Design review of an antibody Fv against an XRE family transcriptional regulator

The target was an XRE family transcriptional regulator from Eubacteriales, possibly a single domain of the full protein. Its sequence was: MIELGEKLKALRTENHLRQDQVARLVNVEKSSISMYETGMRQPSYTTLVRLADVFNVTTDYLLGRKNSSPLDLSGLTAAEAEMINQLVASMTDKNRKLEELKR

The binder was an antibody Fv, which started as: VH: QVQLVQSGAEVKKPGSSVKVSCKASGGSLGINNVSWVRQAPGQGLEWMGGIIRFFGTINYAQKFQGRVTITADESTSTAYMELSSLRSEDTAVYYCARLRYVFSRDDDGPYVTFIIWGQGTTVTVSS VL: QSALTQPASVSASPGQSITISCTGTSSDVGLLAAVSWYQQHPGKAPKLLIFDVDGPGSGVSHRFSGSKSGNTASLTISGLQAEDEADYYCASSINIYRQVFGTGTKVTVL

Backbone model:
Amino acid sequence: MIELGEKLKALRTENHLRQDQVARLVNVEKSSISMYETGMRQPSYTTLVRLADVFNVTTDYLLGRKNSSPLDLSGLTAAEAEMINQLVASMTDKNRKLEELKR
Amino acid sequence: QVQLVQSGAEVKKPGSSVKVSCKASGGSLGINNVSWVRQAPGQGLEWMGGIIRFFGTINYAQKFQGRVTITADESTSTAYMELSSLRSEDTAVYYCARLRYVFSRDDDGPYVTFIIWGQGTTVTVSS
Amino acid sequence: QSALTQPASVSASPGQSITISCTGTSSDVGLLAAVSWYQQHPGKAPKLLIFDVDGPGSGVSHRFSGSKSGNTASLTISGLQAEDEADYYCASSINIYRQVFGTGTKVTVL
């Protein structure tokens, strides 16, 4: 599975954007973009959606989820979207651990 | 190679509606930031509106406000433009175009440019 | 009516240089902040030539160059070739919510 950080850096470079410009487009600190690209930190759901919009890609592409149904969170507050992000992360981690046990 | 492929030519009667599709193909292209531009015969390019997701907005040129509806379906990577209450003056080639964000050299922005265009869809409105 | 005015036509012989102007019809600040230029051959879709006043589009010949001075942006085509015969449009993105195209210029290669 390709890491999100590598995809974000490739997309940013392809779009001729600096890290600080991407940070302004998605309303985060420049250091956050650097952390996302190196894998030191994961973006919130809200930030992930904005990153997908900046680069004209789907969130499924960023997450490597070809079989996922799109999740429409457009009606949520930032706090609600963050709760969904934490839930998705928790469920994804659980599924990864289950897949490892099958090996 | 990213491409935008539009639906085929249409002949319509005055007062009807037309819905033009614009499908992104090749690679991992979303349709998050797409504009619609038309060109009447022998005329210049005219911006109609677009989906510009910077702060989650859809924007229409004032001239088309109330007659145009722009939508997108991420599951099929397809954008749509529907123009209602058609008149003979709406006879034109309709283009979709993918946007890219740009900052000026003074780091002002963001602005947009039209980096990839569909092949165009001819819509003819006649009685 | 467009807020960006271009000459209706420009012509020159092969090898010459031409300049196409794009002038704001309003004194509004920022109308030409991020001017782009598009080439359109007959029956074909427009193609990006220049973004942000003078930045070349992907794969665009260095014969195409852009500049801005005051309320006028310019596209220069040097070493004019037969395939440069096309319509040329400037466009302004005043902000992400407002886009406008210039009136268009037909370039004829004599």

The target site covered two stretches, from Glu14 to Leu25 and from Val49 to Tyr61, each partly helix and partly loop. Residues are numbered sequentially along each chain, not by an antibody scheme.

Every structure and outcome here was computed, and none was measured in an assay. Each mutant was compared with the parent, meaning the best design up to that point. The starting Fv had no reliably predicted position on the target.

1. VH arginine 53 to lysine in CDR-H2 was combined with tyrosine 101 to isoleucine, aspartate 107 to phenylalanine and proline 110 to methionine in CDR-H3. The old residues had no known contacts. The mutant was predicted to bind more weakly and was dropped. Making CDR-H3 more hydrophobic had not produced a defined interface, and no single mutation could be blamed.

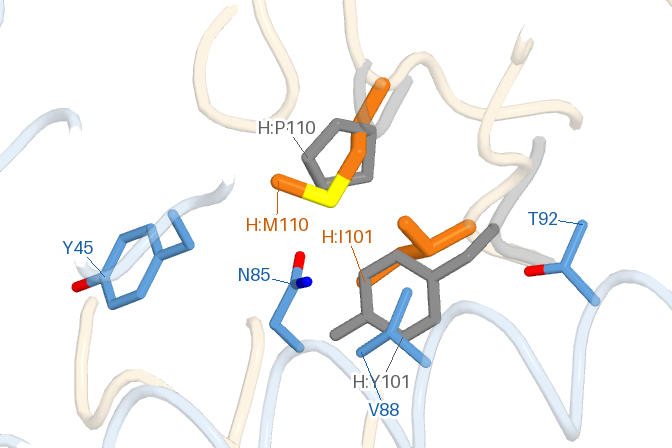
VH tyrosine 101 to isoleucine and proline 110 to methionine near target Tyr45, Asn85, Val88 and Thr92, with the parent overlaid on the mutant's pose (old side chains gray, new ones orange, target residues blue). In every panel, a dashed line is a polar contact in that particular model; a bond that most other predictions lack is treated as absent in the text.

2. VH asparagine 32 to aspartate added a negative charge to CDR-H1, and leucine 99 to tyrosine put a ring in CDR-H3. Neither old residue could be placed against the target. The predicted effect was negative, so the parent stayed. The mutant's pose was also uncertain, leaving no contacts to explain the loss.

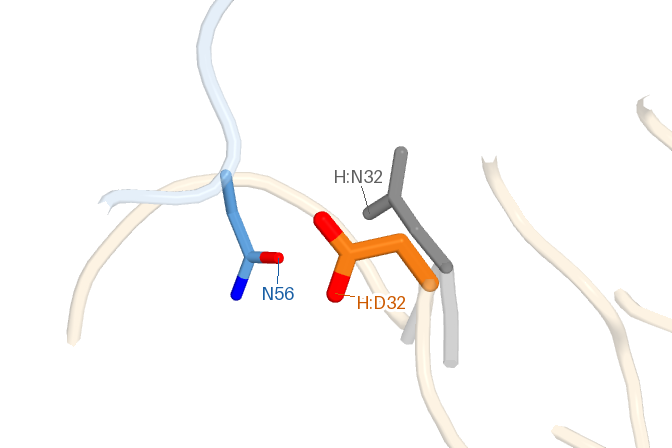
VH asparagine 32 to aspartate near target Asn56, with the parent overlaid on the mutant's pose.

3. VH serine 28 to methionine lengthened a small polar side chain in CDR-H1 that had no established partner. Predicted binding was essentially unchanged, and the mutation was not kept. The added nonpolar reach did not settle the Fv on the target.

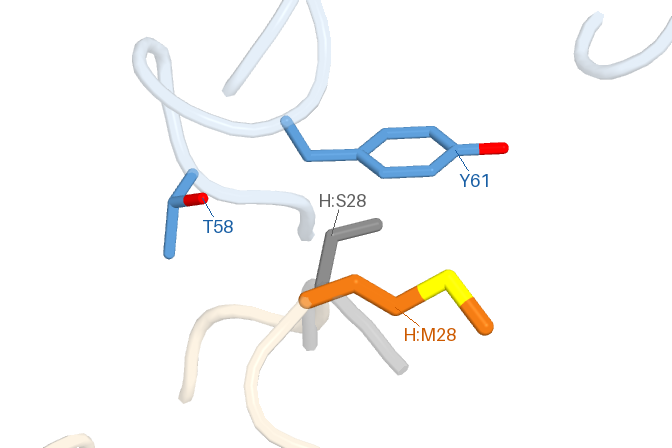
VH serine 28 to methionine near target Thr58 and Tyr61, with the parent overlaid on the mutant's pose.

4. VH phenylalanine 54 to glutamate exchanged an aromatic ring in CDR-H2, its contacts unknown, for an acid. The predicted effect was neutral and the parent was retained. The pose stayed unresolved, suggesting that neither side chain anchored the Fv.

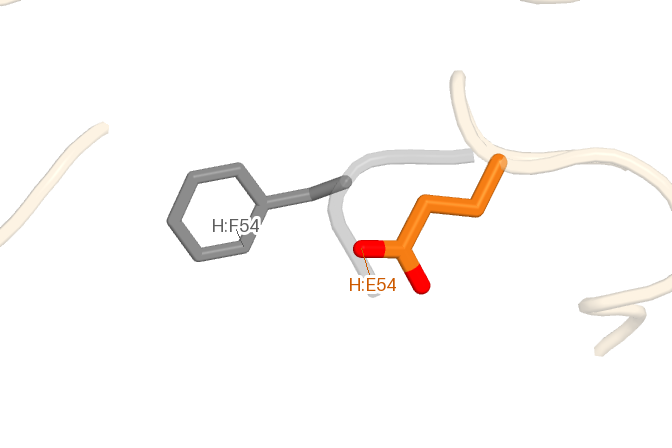
VH phenylalanine 54 to glutamate, with the parent overlaid on the mutant's pose and no target residue near enough to draw.

5. VH glycine 30 to glutamine and asparagine 33 to leucine in CDR-H1 accompanied arginine 98 to glutamine and arginine 100 to methionine in CDR-H3. What the old residues touched was undetermined. Weaker binding was predicted, and the set was discarded. It removed two positive charges and a flexible glycine, but without a dependable pose their costs could not be told apart.

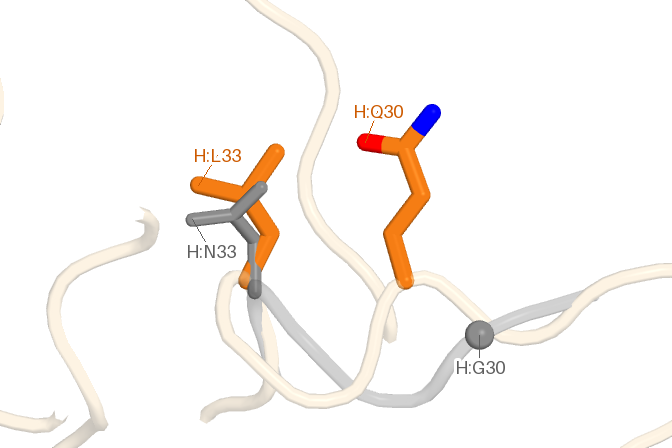
VH asparagine 33 to leucine and glycine 30 to glutamine, with the parent overlaid on the mutant's pose and no target residue in range.

6. This mutant carried VH asparagine 32 to serine, arginine 53 to asparagine, arginine 100 to lysine and tyrosine 101 to isoleucine, spanning all three VH loops at positions without assigned contacts. It was predicted to bind more weakly and was set aside. Every replacement was smaller than the original, though no trustworthy interface emerged to show whether that mattered.

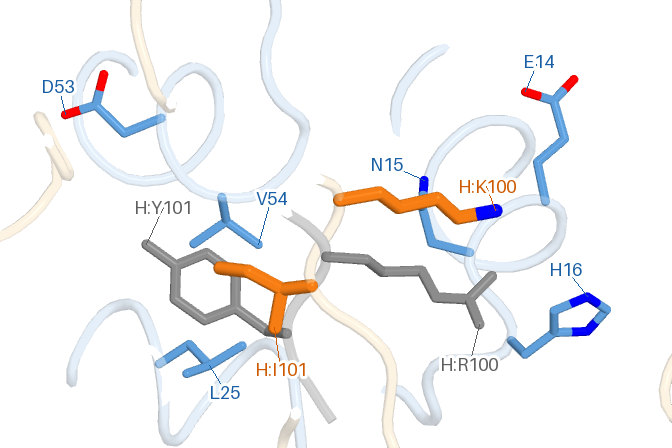
VH tyrosine 101 to isoleucine and arginine 100 to lysine, with target Glu14, Asn15, His16, Leu25, Asp53 and Val54.

7. VH phenylalanine 103 to tyrosine and aspartate 107 to tyrosine gave CDR-H3 two phenolic rings where the old partners were unknown. Predicted binding stayed about level, and neither was adopted. Tyrosine can both pack and hydrogen bond, yet the Fv still found no definite position.

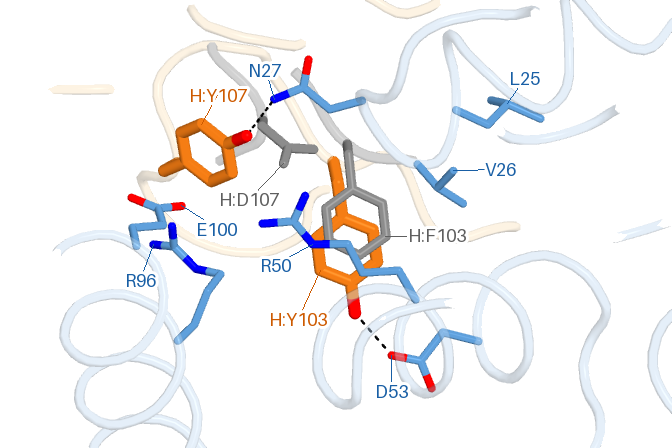
VH phenylalanine 103 to tyrosine and aspartate 107 to tyrosine, with the parent overlaid on the mutant's pose and target Leu25, Val26, Asn27, Arg50, Asp53, Arg96 and Glu100 drawn.

8. VH glycine 30 to serine added a small side chain to CDR-H1, where the glycine had no reliable contacts. It made little predicted difference and was not carried forward. Serine seemed tolerated, but only in an Fv whose placement remained doubtful.

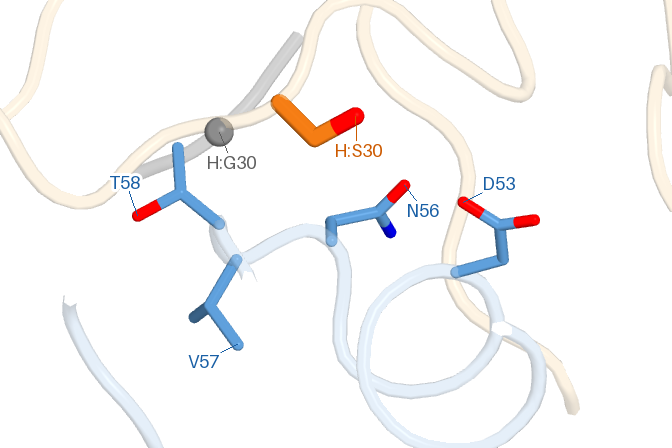
VH glycine 30 to serine, with target Asp53, Asn56, Val57 and Thr58.

9. VH leucine 99 to threonine was paired with aspartate 107 to tyrosine, both at CDR-H3 positions with undefined contacts. The predicted effect was negative, and the pair was rejected. No firm pose appeared. Since VH Tyr107 had been part of the neutral mutant 7, suspicion fell on the threonine, although it was never tested alone.

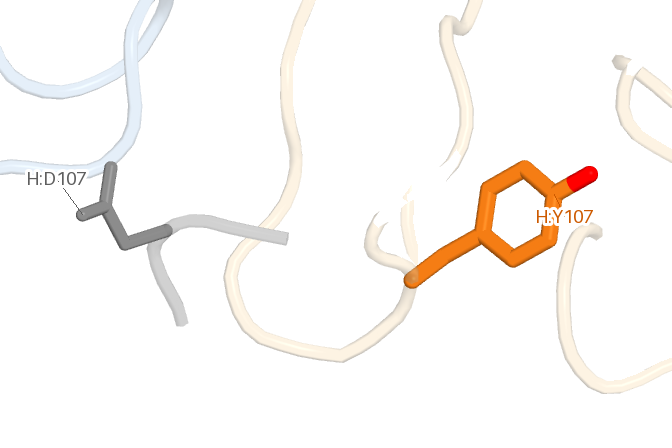
VH aspartate 107 to tyrosine, with the parent overlaid on the mutant's pose and no target residue close enough to show.

10. VH phenylalanine 54 to leucine and isoleucine 58 to threonine in CDR-H2 came with leucine 99 to alanine and aspartate 107 to threonine in CDR-H3. None of the originals had a known partner. The mutant was predicted to bind more weakly, again without a credible pose, and was dropped. Like mutants 2 and 9, it had lost VH Leu99, which hinted that this leucine was useful.

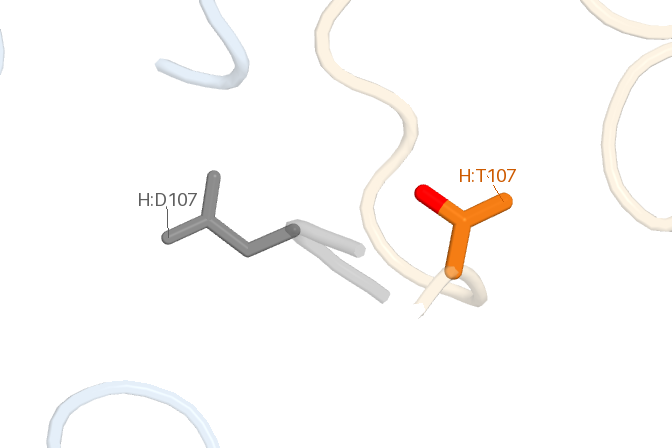
VH aspartate 107 to threonine, with the parent overlaid on the mutant's pose and no target residue within range.

11. VH tyrosine 101 to threonine and proline 110 to threonine removed two rings from CDR-H3, neither with assigned contacts. Predicted binding weakened, and the parent stood. Losing an aromatic surface or the proline's backbone restraint might have been responsible, but the structure was too uncertain to say.

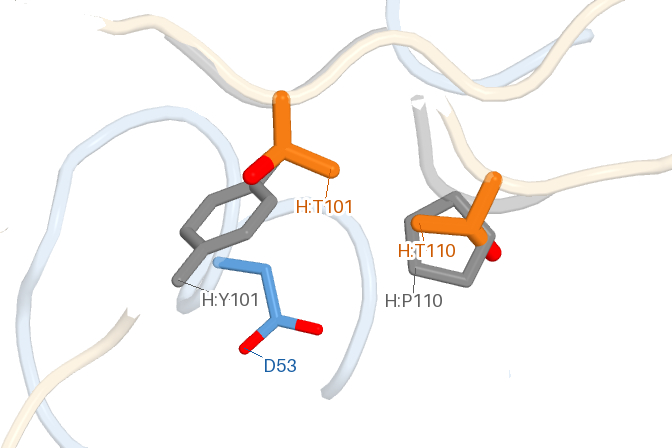
VH tyrosine 101 to threonine and proline 110 to threonine near target Asp53, with the parent overlaid on the mutant's pose.

12. VH phenylalanine 54 to leucine was made alone, replacing the CDR-H2 ring whose contacts were unknown. The mutant was predicted to bind much more tightly and became the parent. The Fv now had a well-defined pose, with VH Leu54 against target Leu25, Arg50, Asp53 and Val54. A branched aliphatic side chain probably fitted this partly nonpolar patch better than a broad, rigid ring, while the glutamate of mutant 4 would have brought a like charge near target Asp53. Mutant 10 had contained the same leucine, so its other mutations had evidently cancelled the benefit.

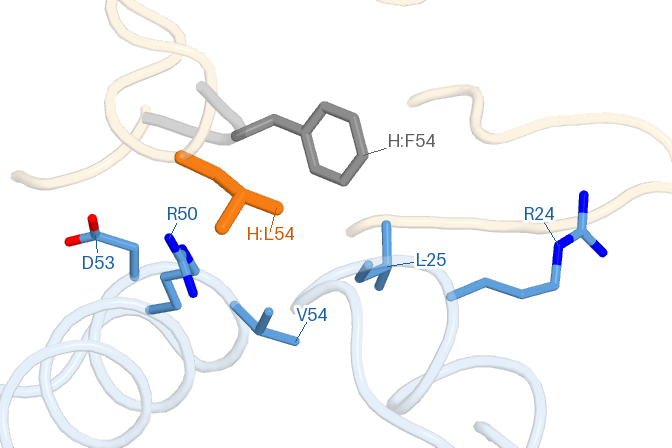
VH phenylalanine 54 to leucine, with target Arg24, Leu25, Arg50, Asp53 and Val54.

13. VH leucine 54 to tyrosine, arginine 98 to histidine and arginine 100 to serine were combined with VL phenylalanine 51 to glutamate, a framework mutation. VH Leu54 had occupied the patch around target Leu25 and Val54. VH Arg98 had lain against target Asn56 and hydrogen bonded to the backbone of Phe55 and Asn56, VH Arg100 had touched target Asn15, and VL Phe51 had rested on target His16. The predicted effect was strongly negative, and the mutant was discarded. It no longer had a reliable pose. A ring at VH position 54 may again have fitted poorly, but the shortened arginines and the new VL charge could also have contributed.

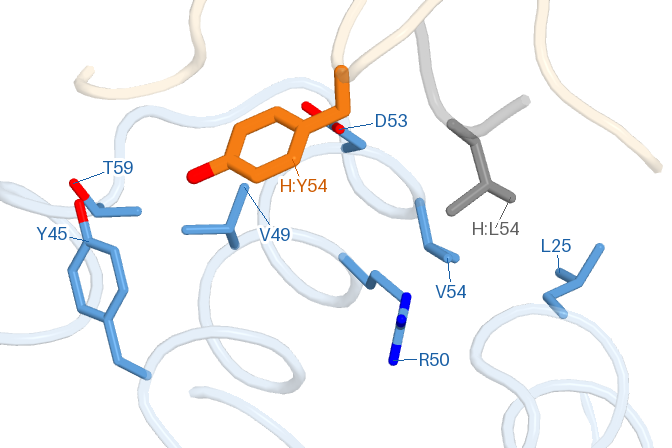
VH leucine 54 to tyrosine, with the mutant overlaid on the parent's pose and target Leu25, Tyr45, Val49, Arg50, Asp53, Val54 and Thr59 drawn.

14. The mutations were VH glycine 30 to leucine, arginine 53 to serine, arginine 98 to tyrosine and arginine 100 to threonine. The backbone of VH Gly30 had hydrogen bonded to that of target Asn56, and VH Arg53 had lain against target Asp53. VH Arg98 and Arg100 had made the contacts just described. Far weaker binding was predicted, so the parent was kept. The defined pose vanished even with VH Leu54 present. The leucine probably needed support from the arginines or from CDR-H1's close approach to the target, though no one mutation was isolated.

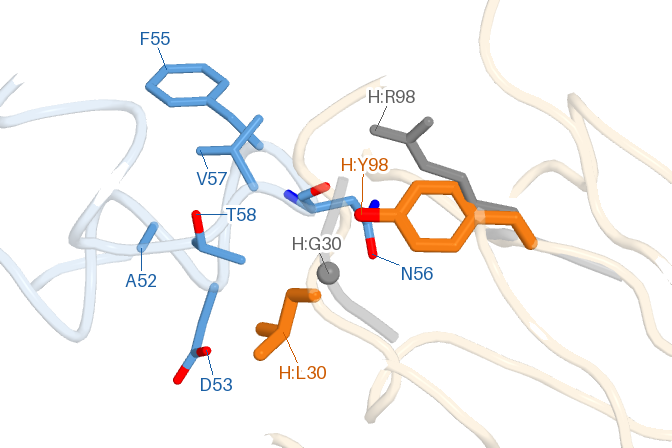
VH glycine 30 to leucine and arginine 98 to tyrosine, with the mutant overlaid on the parent's pose and target Ala52, Asp53, Phe55, Asn56, Val57 and Thr58 drawn.

15. VL glycine 55 to threonine and glycine 57 to glutamate altered CDR-L2, where neither glycine had consistently touched the target. The mutant was predicted to bind more tightly, and both mutations passed into the parent. The new side chains made no lasting target contact either, so contacts did not explain the gain. Replacing two glycines may have stiffened the loop near VL Phe51.

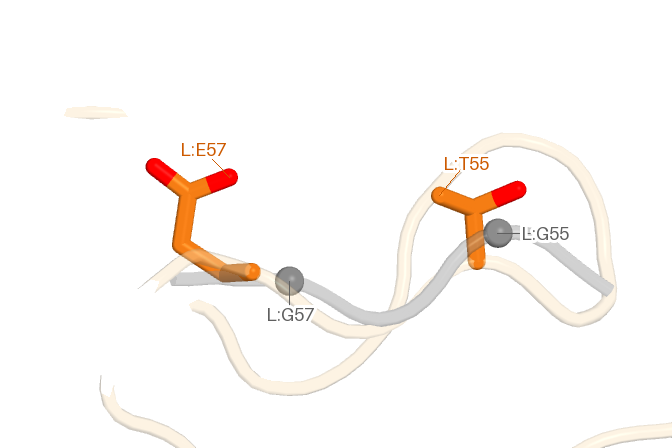
VL glycine 55 to threonine and glycine 57 to glutamate, with no target residue near enough to draw.

16. This mutant combined VH leucine 29 to serine, arginine 53 to lysine, tyrosine 101 to phenylalanine and phenylalanine 114 to isoleucine. VH Leu29 had grazed target Asn56, Val57 and Thr58, and VH Arg53 had formed a salt bridge with target Asp53. VH Tyr101 had packed against target Leu25 and Val54, while VH Phe114 had no persistent target contact. The predicted effect was positive, and all four were carried forward. VH Lys53 kept the salt bridge, Phe101 kept the packing, Ser29 brushed only target Thr58, and Ile114 stayed out of contact. VH Ser28 lost a backbone hydrogen bond to target Thr58. Shedding a hydroxyl beside nonpolar residues may have helped, but the contacts gave no clear explanation and the credit belonged to the set.

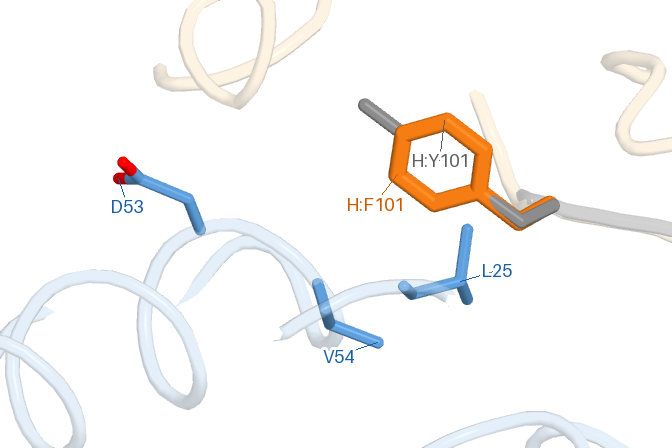
VH tyrosine 101 to phenylalanine, with target Leu25, Asp53 and Val54.

17. VH isoleucine 52 to valine, phenylalanine 101 to leucine and glycine 109 to glutamate were made with VL alanine 34 to serine. VH Phe101 had covered target Leu25 and Val54, and VH Gly109 had lightly touched target Arg24. The other two had no regular target contact. The mutant was predicted to bind more weakly and was not kept. VH Leu101 reached Val54 but not Leu25, and none of the other new residues held a contact. VH Asp108 took over from Asp107 the salt bridge to target Arg18 and the hydrogen bond to Gln21. VH Asp107 also left the like-charged target Asp20, and VH Asn33 gained packing against target Asn56. Reduced coverage of Leu25 or the rearranged CDR-H3 contacts plausibly caused the loss.

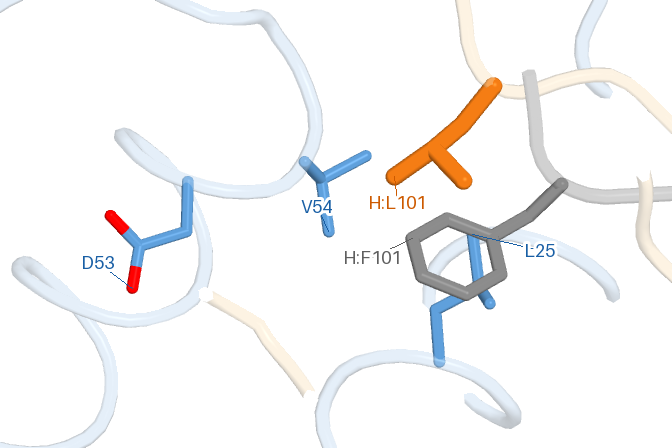
VH phenylalanine 101 to leucine, with target Leu25, Asp53 and Val54.

Mutant 16 was the best design overall, with a confidently modelled interface and much tighter predicted binding than the start. It carried VH Ser29, Lys53, Leu54, Phe101 and Ile114, and VL Thr55 and Glu57. Its sequence was: VH: QVQLVQSGAEVKKPGSSVKVSCKASGGSSGINNVSWVRQAPGQGLEWMGGIIKLFGTINYAQKFQGRVTITADESTSTAYMELSSLRSEDTAVYYCARLRFVFSRDDDGPYVTIIIWGQGTTVTVSS VL: QSALTQPASVSASPGQSITISCTGTSSDVGLLAAVSWYQQHPGKAPKLLIFDVDTPESGVSHRFSGSKSGNTASLTISGLQAEDEADYYCASSINIYRQVFGTGTKVTVL

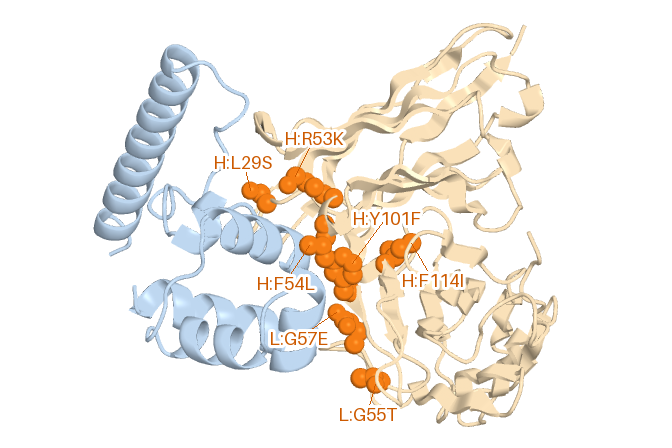
The final complex, with the target pale blue, the binder pale orange and side chains that differ from the start shown as orange spheres.

The predictions favored, above all, nonpolar cover for target Leu25 and Val54. VH Leu54 and Phe101 met both residues, VH Pro110 added to Leu25, and VH Phe103 spanned target Leu17, Gln21, Arg24 and Leu25. Leucine at VH position 54 was the only mutation shown to help on its own. Position 101 seemed to prefer an aromatic ring, since every mutant with isoleucine, threonine or leucine there fared worse, always in company with other mutations.

Around that patch, the modelled interface relied on polar partners. Target Asp53 paired with a positive side chain at VH position 53, either lysine or arginine. VH Asn32 and Asn33 hydrogen bonded to the stretch from target Asp53 to Val57, and VH Arg98 and the backbone of VH Leu99 bonded to target Asn56. VH Asp107 engaged target Arg18, Gln21 and Arg24, despite lying near Asp20. At the edges, VH Arg100 touched target Asn15, VL Phe51 met His16, and VH Ser28 rested on Val57 and Tyr61.

The predictions argued against a ring or an acid in place of VH Leu54 and, less directly, against shrinking VH Phe101, adding bulk at VH Gly30, or replacing VH Arg98, Leu99 or Arg100. Those latter cautions came from combined mutations, so they marked residues worth preserving without establishing what each contributed.